Biochemist: Which surface of this PadR family transcriptional regulator from the Terrabacteria group does our nanobody cover? Here are the sequences, each numbered sequentially, with no antibody numbering scheme.

Target: MAVDITQMRKGLLEFCVLAQLEGEPRYGYELVQRLGEVDGMLTSEGTIYPLLARLHREGLVAVERRPTTSAGPPRKYYRLSAPGHRALTSFRREWATLRTAIDRTLQGGAR

Starting nanobody: QVQLVESGGGLVQPGRSLRLSCAASGYFFFILRFAWYRQAPGKQRELVASINIGGITKYADSVKGRFTISRDNGKNTVYLQMNSLKPEDTAVYYCNVESYDYWGQGTQVTVSS

Structure prediction before any mutation:
């Protein structure tokens, strides 16, 4: 593939972040931990937080502050917005189609 | 690499409509953000409309209510529906992938009597 791999990975990682927010709100470091546990995901705080900022600026996630019982400041929680849900739904459909096509091509000669 | 090909431009009378299309070739259309820009002779290129991966749109004040940007991820195509066209809409219209600064070759729109 003659694609800019770095930019492709960042674009795909955005949808992985959205997927982690589908069920419940999560704070930023929790997202770094969850995505960092996936082999080959190539994630870090330096990657995840700029993506979250972009997704928030674009209206794909919402931010809320939640008080804690600890002495620390309120945590910044992210949740999926309605447009974020739509983006994730569309992504899953298009990704399934692309994955199937690639898998068939890679297996076509061997059967 | 994404390749962008604009089409649908032409010469039309004021008050009429045109629909521009931007066909994208390459992979991963569905993760990209798109915009339409225009450039009139002697003027700087200006943003007309944009659409993100969630379908959220933004418009220049000069086209709000008249133009509609949309995308079809299944057809790898971005559209600009231009209604109630005015002579000041005369320009070359460019499709752009904002995240990667990729541009099409442009399509001429001329609004004249």

Structural biologist: A mostly helical one. The binder's CDR1 lies against a hydrophobic patch that includes the target's Met8, Phe15, Phe91, Trp95 and Leu98, and reaches a charged cluster of Glu14, Arg54 and Glu58. CDR2 sits by the target's Leu60 and Pro83, and CDR3 by its Gln7. Every structure and binding outcome here is computed rather than measured.

Biochemist: For the first step, should I expect E98I/S99D to leave binding intact, or change it?

Structural biologist: Change it for the better, by prediction. The binder's Ser99 hydrogen-bonds to the target's Arg54, and Asp99 makes that a salt bridge. Position 98 has no steady contact either way. Charge pairing is a plausible reason, though the changes come together. This becomes the template, the design that further changes are made on.

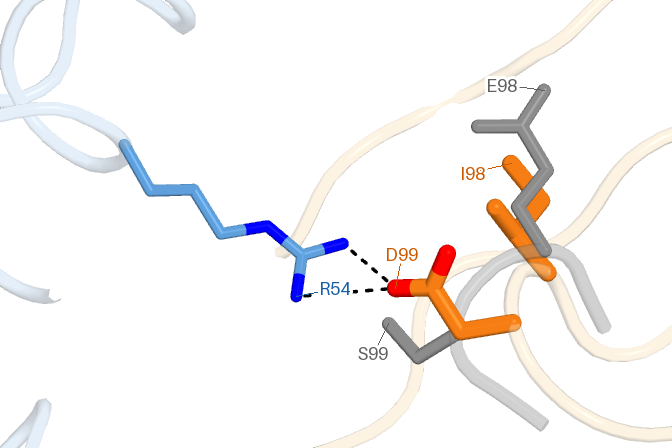
S99D and E98I near the target's Arg54, with old side chains gray, new ones orange and target residues blue. Dashes in these pictures mark polar contacts in a single prediction; the text counts only contacts that most of the models share.

Biochemist: Does N52W/G54A reduce binding?

Structural biologist: Yes, predicted binding falls sharply, and no reliable complex emerges. In the template, the binder's Asn52 hydrogen-bonds to the backbone of the target's Glu58, while Gly54 just brushes its Leu60, Pro83, Arg86 and Ala87. Tryptophan probably cannot keep that bond, and alanine may crowd the loop. The template stays.

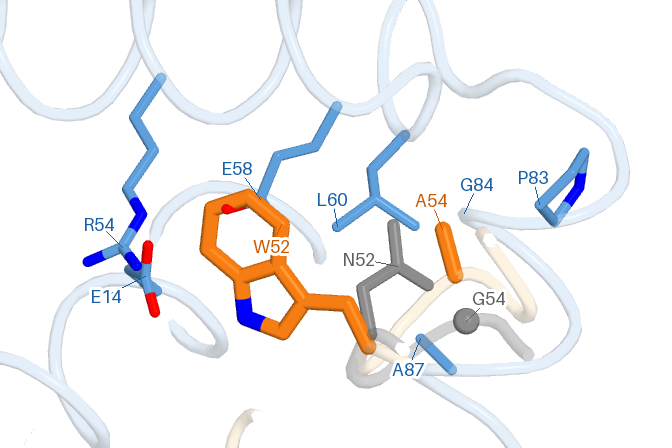
N52W and G54A laid onto the template's pose, near the target's Glu58, Leu60, Pro83 and Ala87.

Biochemist: Tighter or looser binding after I53W/I56Y?

Structural biologist: Much looser in the prediction, with no dependable placement. The binder's Ile53 rests against the target's Phe15 and Leu60, and Ile56 against its Gly59 and Pro83. Aromatic rings may be too bulky where these compact side chains fit.

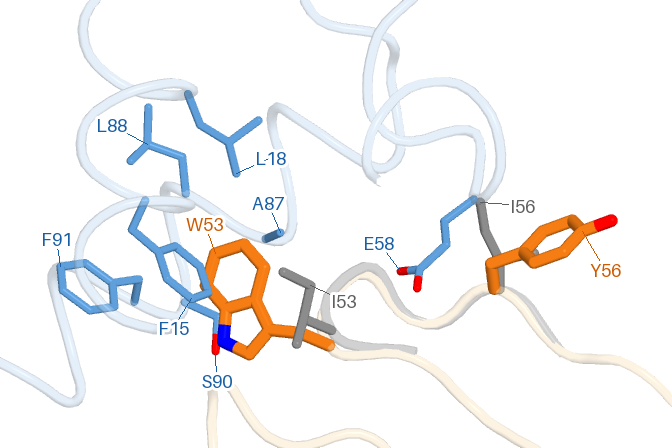
I53W and I56Y overlaid on the template's pose, with the target's Phe15, Ala87 and Phe91.

Biochemist: After R33K/D99L/Y100R, does the nanobody bind more or less avidly?

Structural biologist: Far less avidly, the model suggests, and its position becomes uncertain. The binder's Arg33 forms salt bridges with the target's Glu14 and Glu58, despite the like charge of Arg54 nearby. Lysine keeps the charge but lacks the broad guanidinium group. Leu99 cannot pair with the target's Arg54, and Arg100 replaces a ring lying against its Gln7. Any of these could matter.

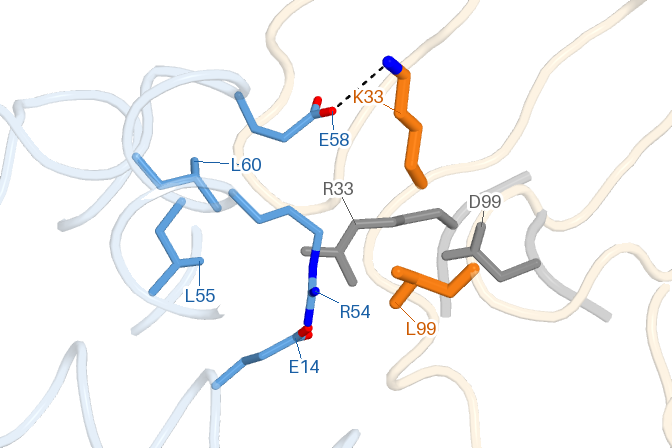
R33K and D99L beside the target's Glu14, Arg54 and Glu58.

Biochemist: What would you expect F28I/R33I to do to binding strength, if anything?

Structural biologist: Probably weaken it greatly, and the model finds no convincing fit. Isoleucine at binder position 33 offers no charge to the target's glutamates. At 28, it swaps a flat ring touching the target's Met8 and Leu98 for a shorter, branched shape.

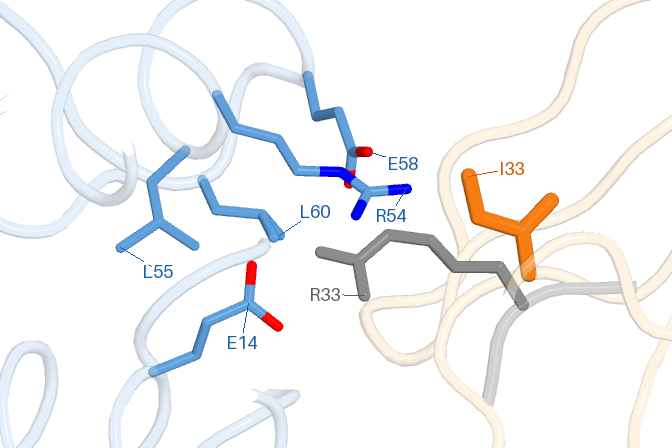
R33I superimposed on the template's pose, near the target's Glu14, Arg54 and Glu58.

Biochemist: Should I expect I31L/I53T/I98P to preserve binding, or alter it?

Structural biologist: Alter it, much for the worse, according to the prediction, which leaves the complex unresolved. The binder's Ile31 nestles among the target's Met8, Gly11, Phe15 and Phe91, where even an isomer might fit poorly. Thr53 brings a hydroxyl to a hydrophobic contact. Position 98 has no steady target contact, but proline could distort CDR3.

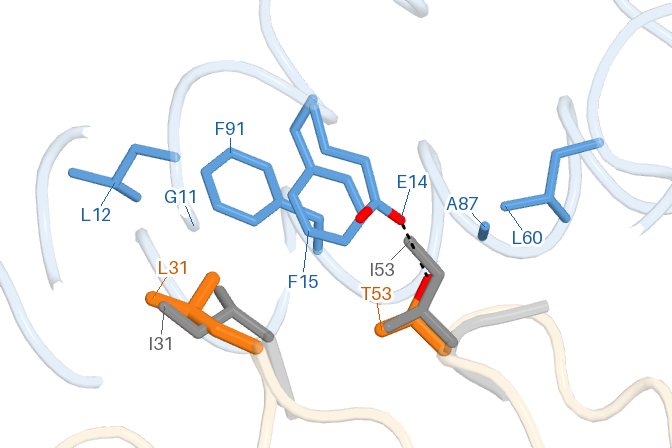
I31L and I53T with the target's Gly11, Phe15, Leu60 and Phe91.

Biochemist: Does G54A/D99T/Y100F lower affinity?

Structural biologist: Yes, predicted affinity drops steeply, with no trustworthy arrangement. Thr99 gives up the charge facing the target's Arg54, Phe100 drops a hydroxyl near its Gln7, and Ala54 again adds a methyl to CDR2. The template's Ser99 predecessor was also uncharged, so lost charge alone seems an incomplete explanation.

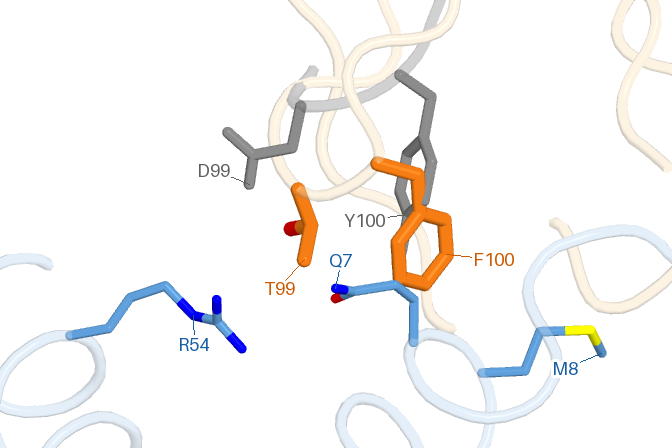
Y100F and D99T near the target's Gln7, Met8 and Arg54.

Biochemist: Is binding tighter or looser with F30R/I56R?

Structural biologist: Far looser, as computed, and the binder has no clear seat. Its Phe30 lies against the target's Phe91, Glu94, Trp95 and Leu98. Arginine might reach Glu94, but would put charge among hydrophobic groups. Arg56 likewise brings charge to the target's nonpolar Gly59 and Pro83.

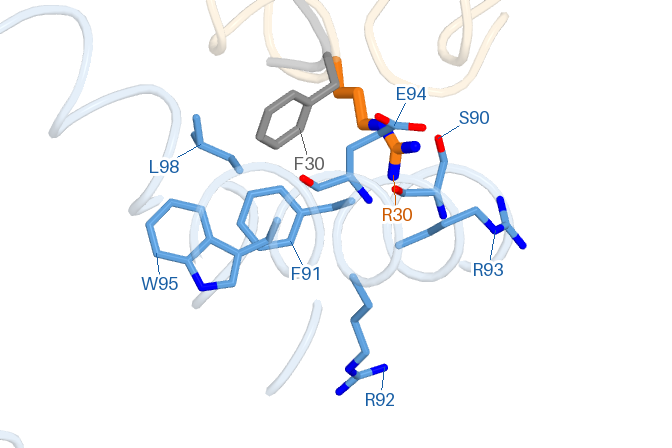
F30R laid onto the template's pose, among the target's Phe91, Glu94, Trp95 and Leu98.

Biochemist: With D99F/Y100M, does it bind more or less avidly?

Structural biologist: Much less avidly, it seems from a prediction that cannot place it securely. Phe99 can form neither a salt bridge nor a side-chain hydrogen bond with the target's Arg54, and Met100 removes the ring against its Gln7. Binder positions 99 and 100 change together again, so I cannot separate their effects.

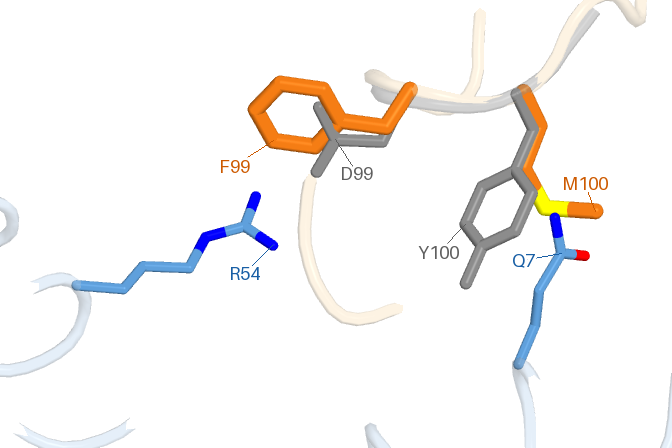
D99F and Y100M overlaid on the template's pose, by the target's Gln7 and Arg54.

Biochemist: What, if anything, should F28L/I56V/D101N do to binding strength?

Structural biologist: Probably strengthen it, going by the model. The binder's Leu28 keeps the target's Met8 and trades Leu98 for Trp95. Val56 keeps Pro83 but leaves Gly59, and position 101 has no steady contact before or after.

Elsewhere, the binder's Ile53 gains the target's Ala87, and Gly54 makes a backbone hydrogen bond to its Arg86. The binder's Tyr27 and Phe30 lose the target's Leu98, and Ile31 loses its Met8. Smaller side chains may let CDR2 settle closer, though no single change can take the credit. This is the new template.

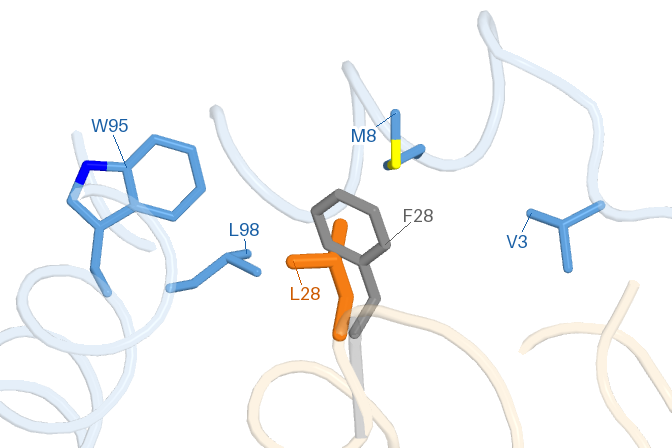
F28L with the target's Val3, Met8, Trp95 and Leu98.

Biochemist: Should I expect R33Y/G54D to leave binding as it is, or shift it?

Structural biologist: Shift it far downward, in a prediction with no credible complex. Tyr33 cannot form salt bridges with the target's Glu14 and Glu58. Asp54 might seem suited to the target's Arg86, but the template makes that contact through glycine's backbone, and a side chain may obstruct it. The template is kept.

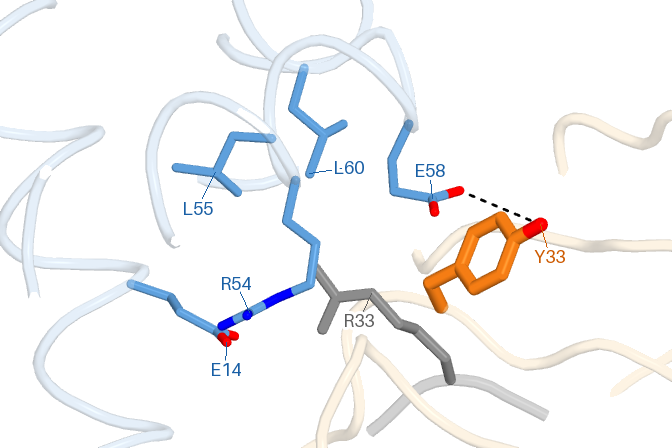
R33Y facing the target's Glu14, Arg54 and Glu58.

Biochemist: Does R33L/I53L/Y102Q weaken binding?

Structural biologist: Yes, a large loss is predicted, and the orientation is uncertain. Leu33 leaves the target's glutamates without their partner, which may be enough. Leu53 also reshapes the side chain touching the target's Phe15, Leu60 and Ala87, and Gln102 removes a ring from its Met1.

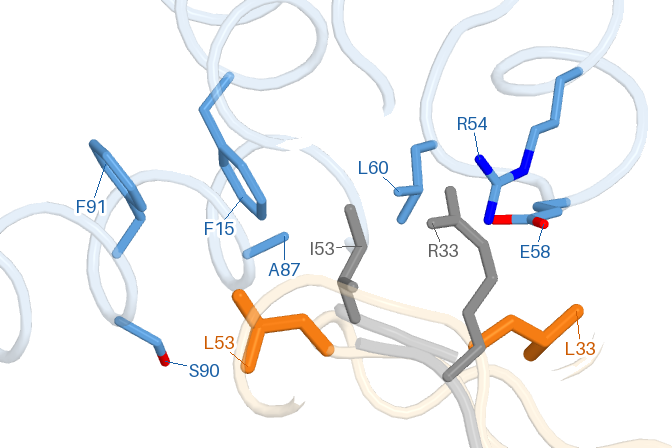
I53L and R33L near the target's Phe15, Glu58, Leu60 and Ala87.

Biochemist: Tighter or looser after I53L/G54P?

Structural biologist: Much looser, the calculation says, without a settled binding mode. Proline at binder position 54 restricts the backbone and removes its amide hydrogen, which could disrupt the bond to the target's Arg86. Leu53 stays hydrophobic but branches differently, and its own effect is unknown.

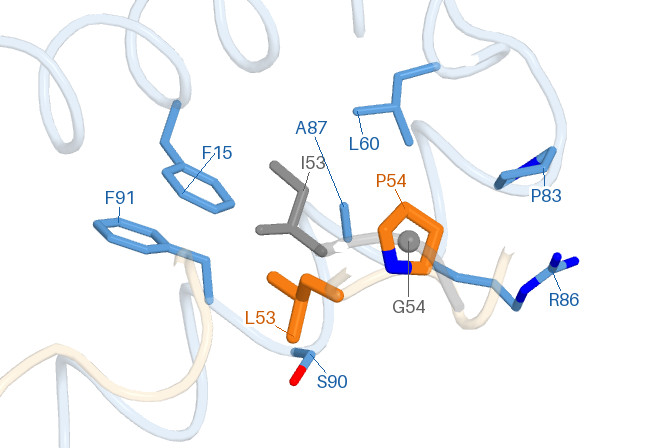
I53L and G54P superimposed on the template's pose, by the target's Phe15, Leu60, Arg86 and Ala87.

Biochemist: After L28I/V56L, is binding more or less avid?

Structural biologist: Far less avid, as modelled, with no reliable docking. The binder's Leu28 touches the target's Met8 and Trp95, and Val56 its Pro83. Both replacements are conservative, so the contacts do not explain a loss this large. Branching near the backbone may be unwelcome at 28 and helpful at 56, but that is a guess.

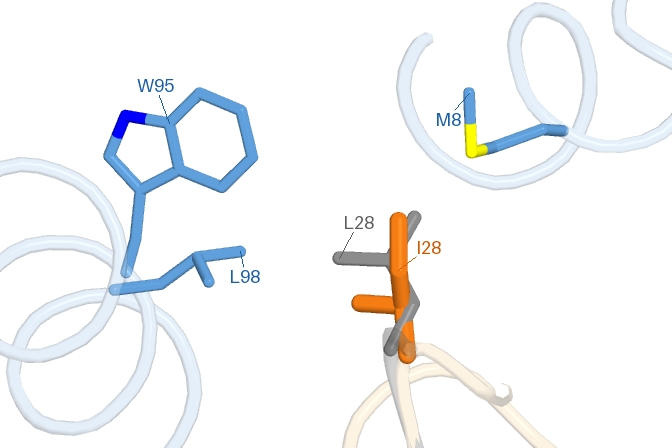
L28I laid onto the template's pose, near the target's Met8, Trp95 and Leu98.

Biochemist: What effect on binding, if any, would you expect from L28Y/F30Y/Y102N?

Structural biologist: Probably a severe weakening, and the predicted placement is unreliable. Tyrosines at binder positions 28 and 30 bring hydroxyls to the patch around the target's Met8, Phe91 and Trp95, where burying them could be costly. Asn102 also gives up the ring against the target's Met1.

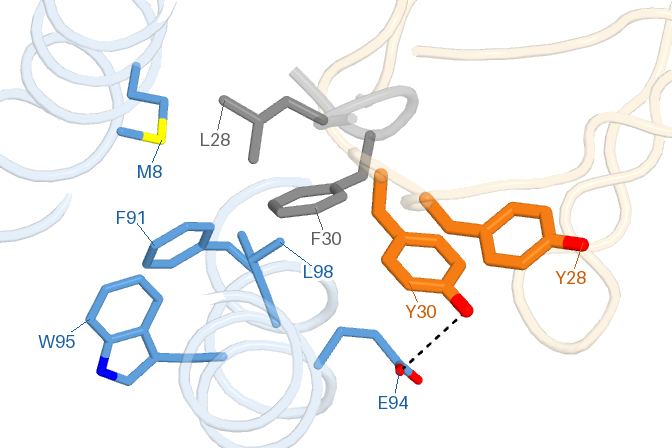
F30Y and L28Y among the target's Met8, Phe91, Glu94 and Trp95.

Biochemist: Should I expect F30M/I53T/V56I to leave binding intact, or change it?

Structural biologist: Change it, much for the worse by prediction, though the model does place the binder. Met30 keeps the contacts with the target's Phe91, Glu94 and Trp95, and Ile56 regains its Gly59. Thr53 retains the target's Phe15, loses Leu60 and Ala87, and hydrogen-bonds to Glu14, while the binder's Arg33 loses its salt bridge to that glutamate. I infer that the new hydrogen bond poorly repays the lost packing and charge pairing.

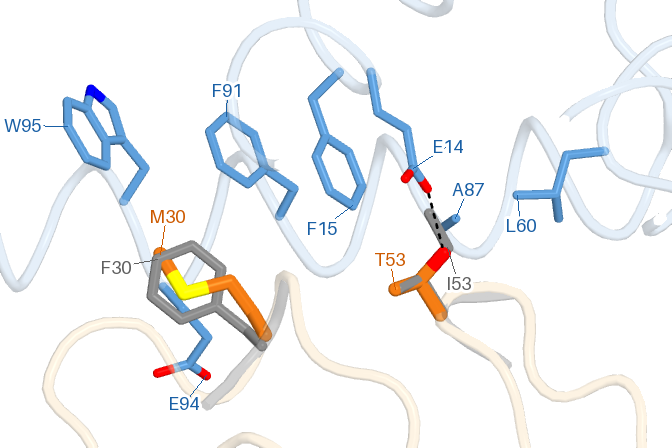
F30M and I53T with the target's Glu14, Phe15, Leu60, Phe91 and Trp95.

Biochemist: Which design comes out best overall?

Structural biologist: The template carrying F28L/I56V/E98I/S99D/D101N. It is predicted to bind better than the start, with moderate confidence in the interface.

Its sequence: QVQLVESGGGLVQPGRSLRLSCAASGYLFFILRFAWYRQAPGKQRELVASINIGGVTKYADSVKGRFTISRDNGKNTVYLQMNSLKPEDTAVYYCNVIDYNYWGQGTQVTVSS

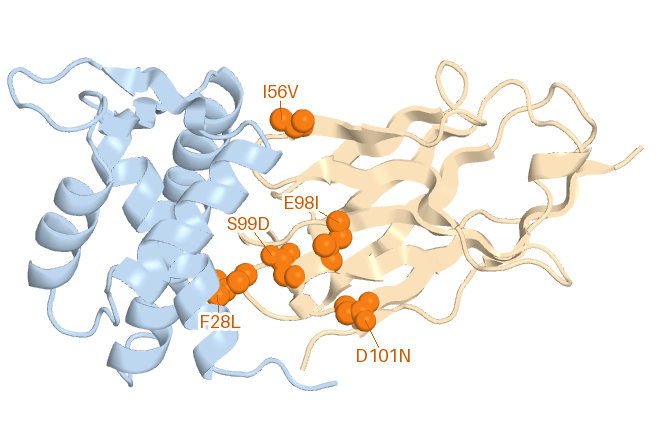
The whole final complex, with the target pale blue, the binder pale orange and side chains that differ from the start as orange spheres.

Biochemist: So what does this target want from a binder?

Structural biologist: The predictions favor hydrophobic side chains of particular shapes: the binder's Leu28, Phe30 and Ile31 on the patch spanning the target's Met8, Phe15, Phe91 and Trp95, Ile53 against Phe15, Leu60 and Ala87, and a small Val56 on Pro83.

Around these, they favor the binder's Arg33 bridging the target's Glu14 and Glu58, Asn52 bonding to the Glu58 backbone, and Gly54 approaching Arg86. The binder's framework Asn73 bonds to the target's Ser90, and its Tyr100 and Tyr102 cover the target's N-terminal end. Aspartate is favored at binder position 99, although its salt bridge to the target's Arg54 is not a steady contact in the final model.

They disfavor replacing the binder's Arg33, Ile53 or Gly54, enlarging CDR2 side chains, and putting charge or hydroxyls on the hydrophobic patch. Since every step combines changes, these are preferences among combinations, and each residue's share remains an inference.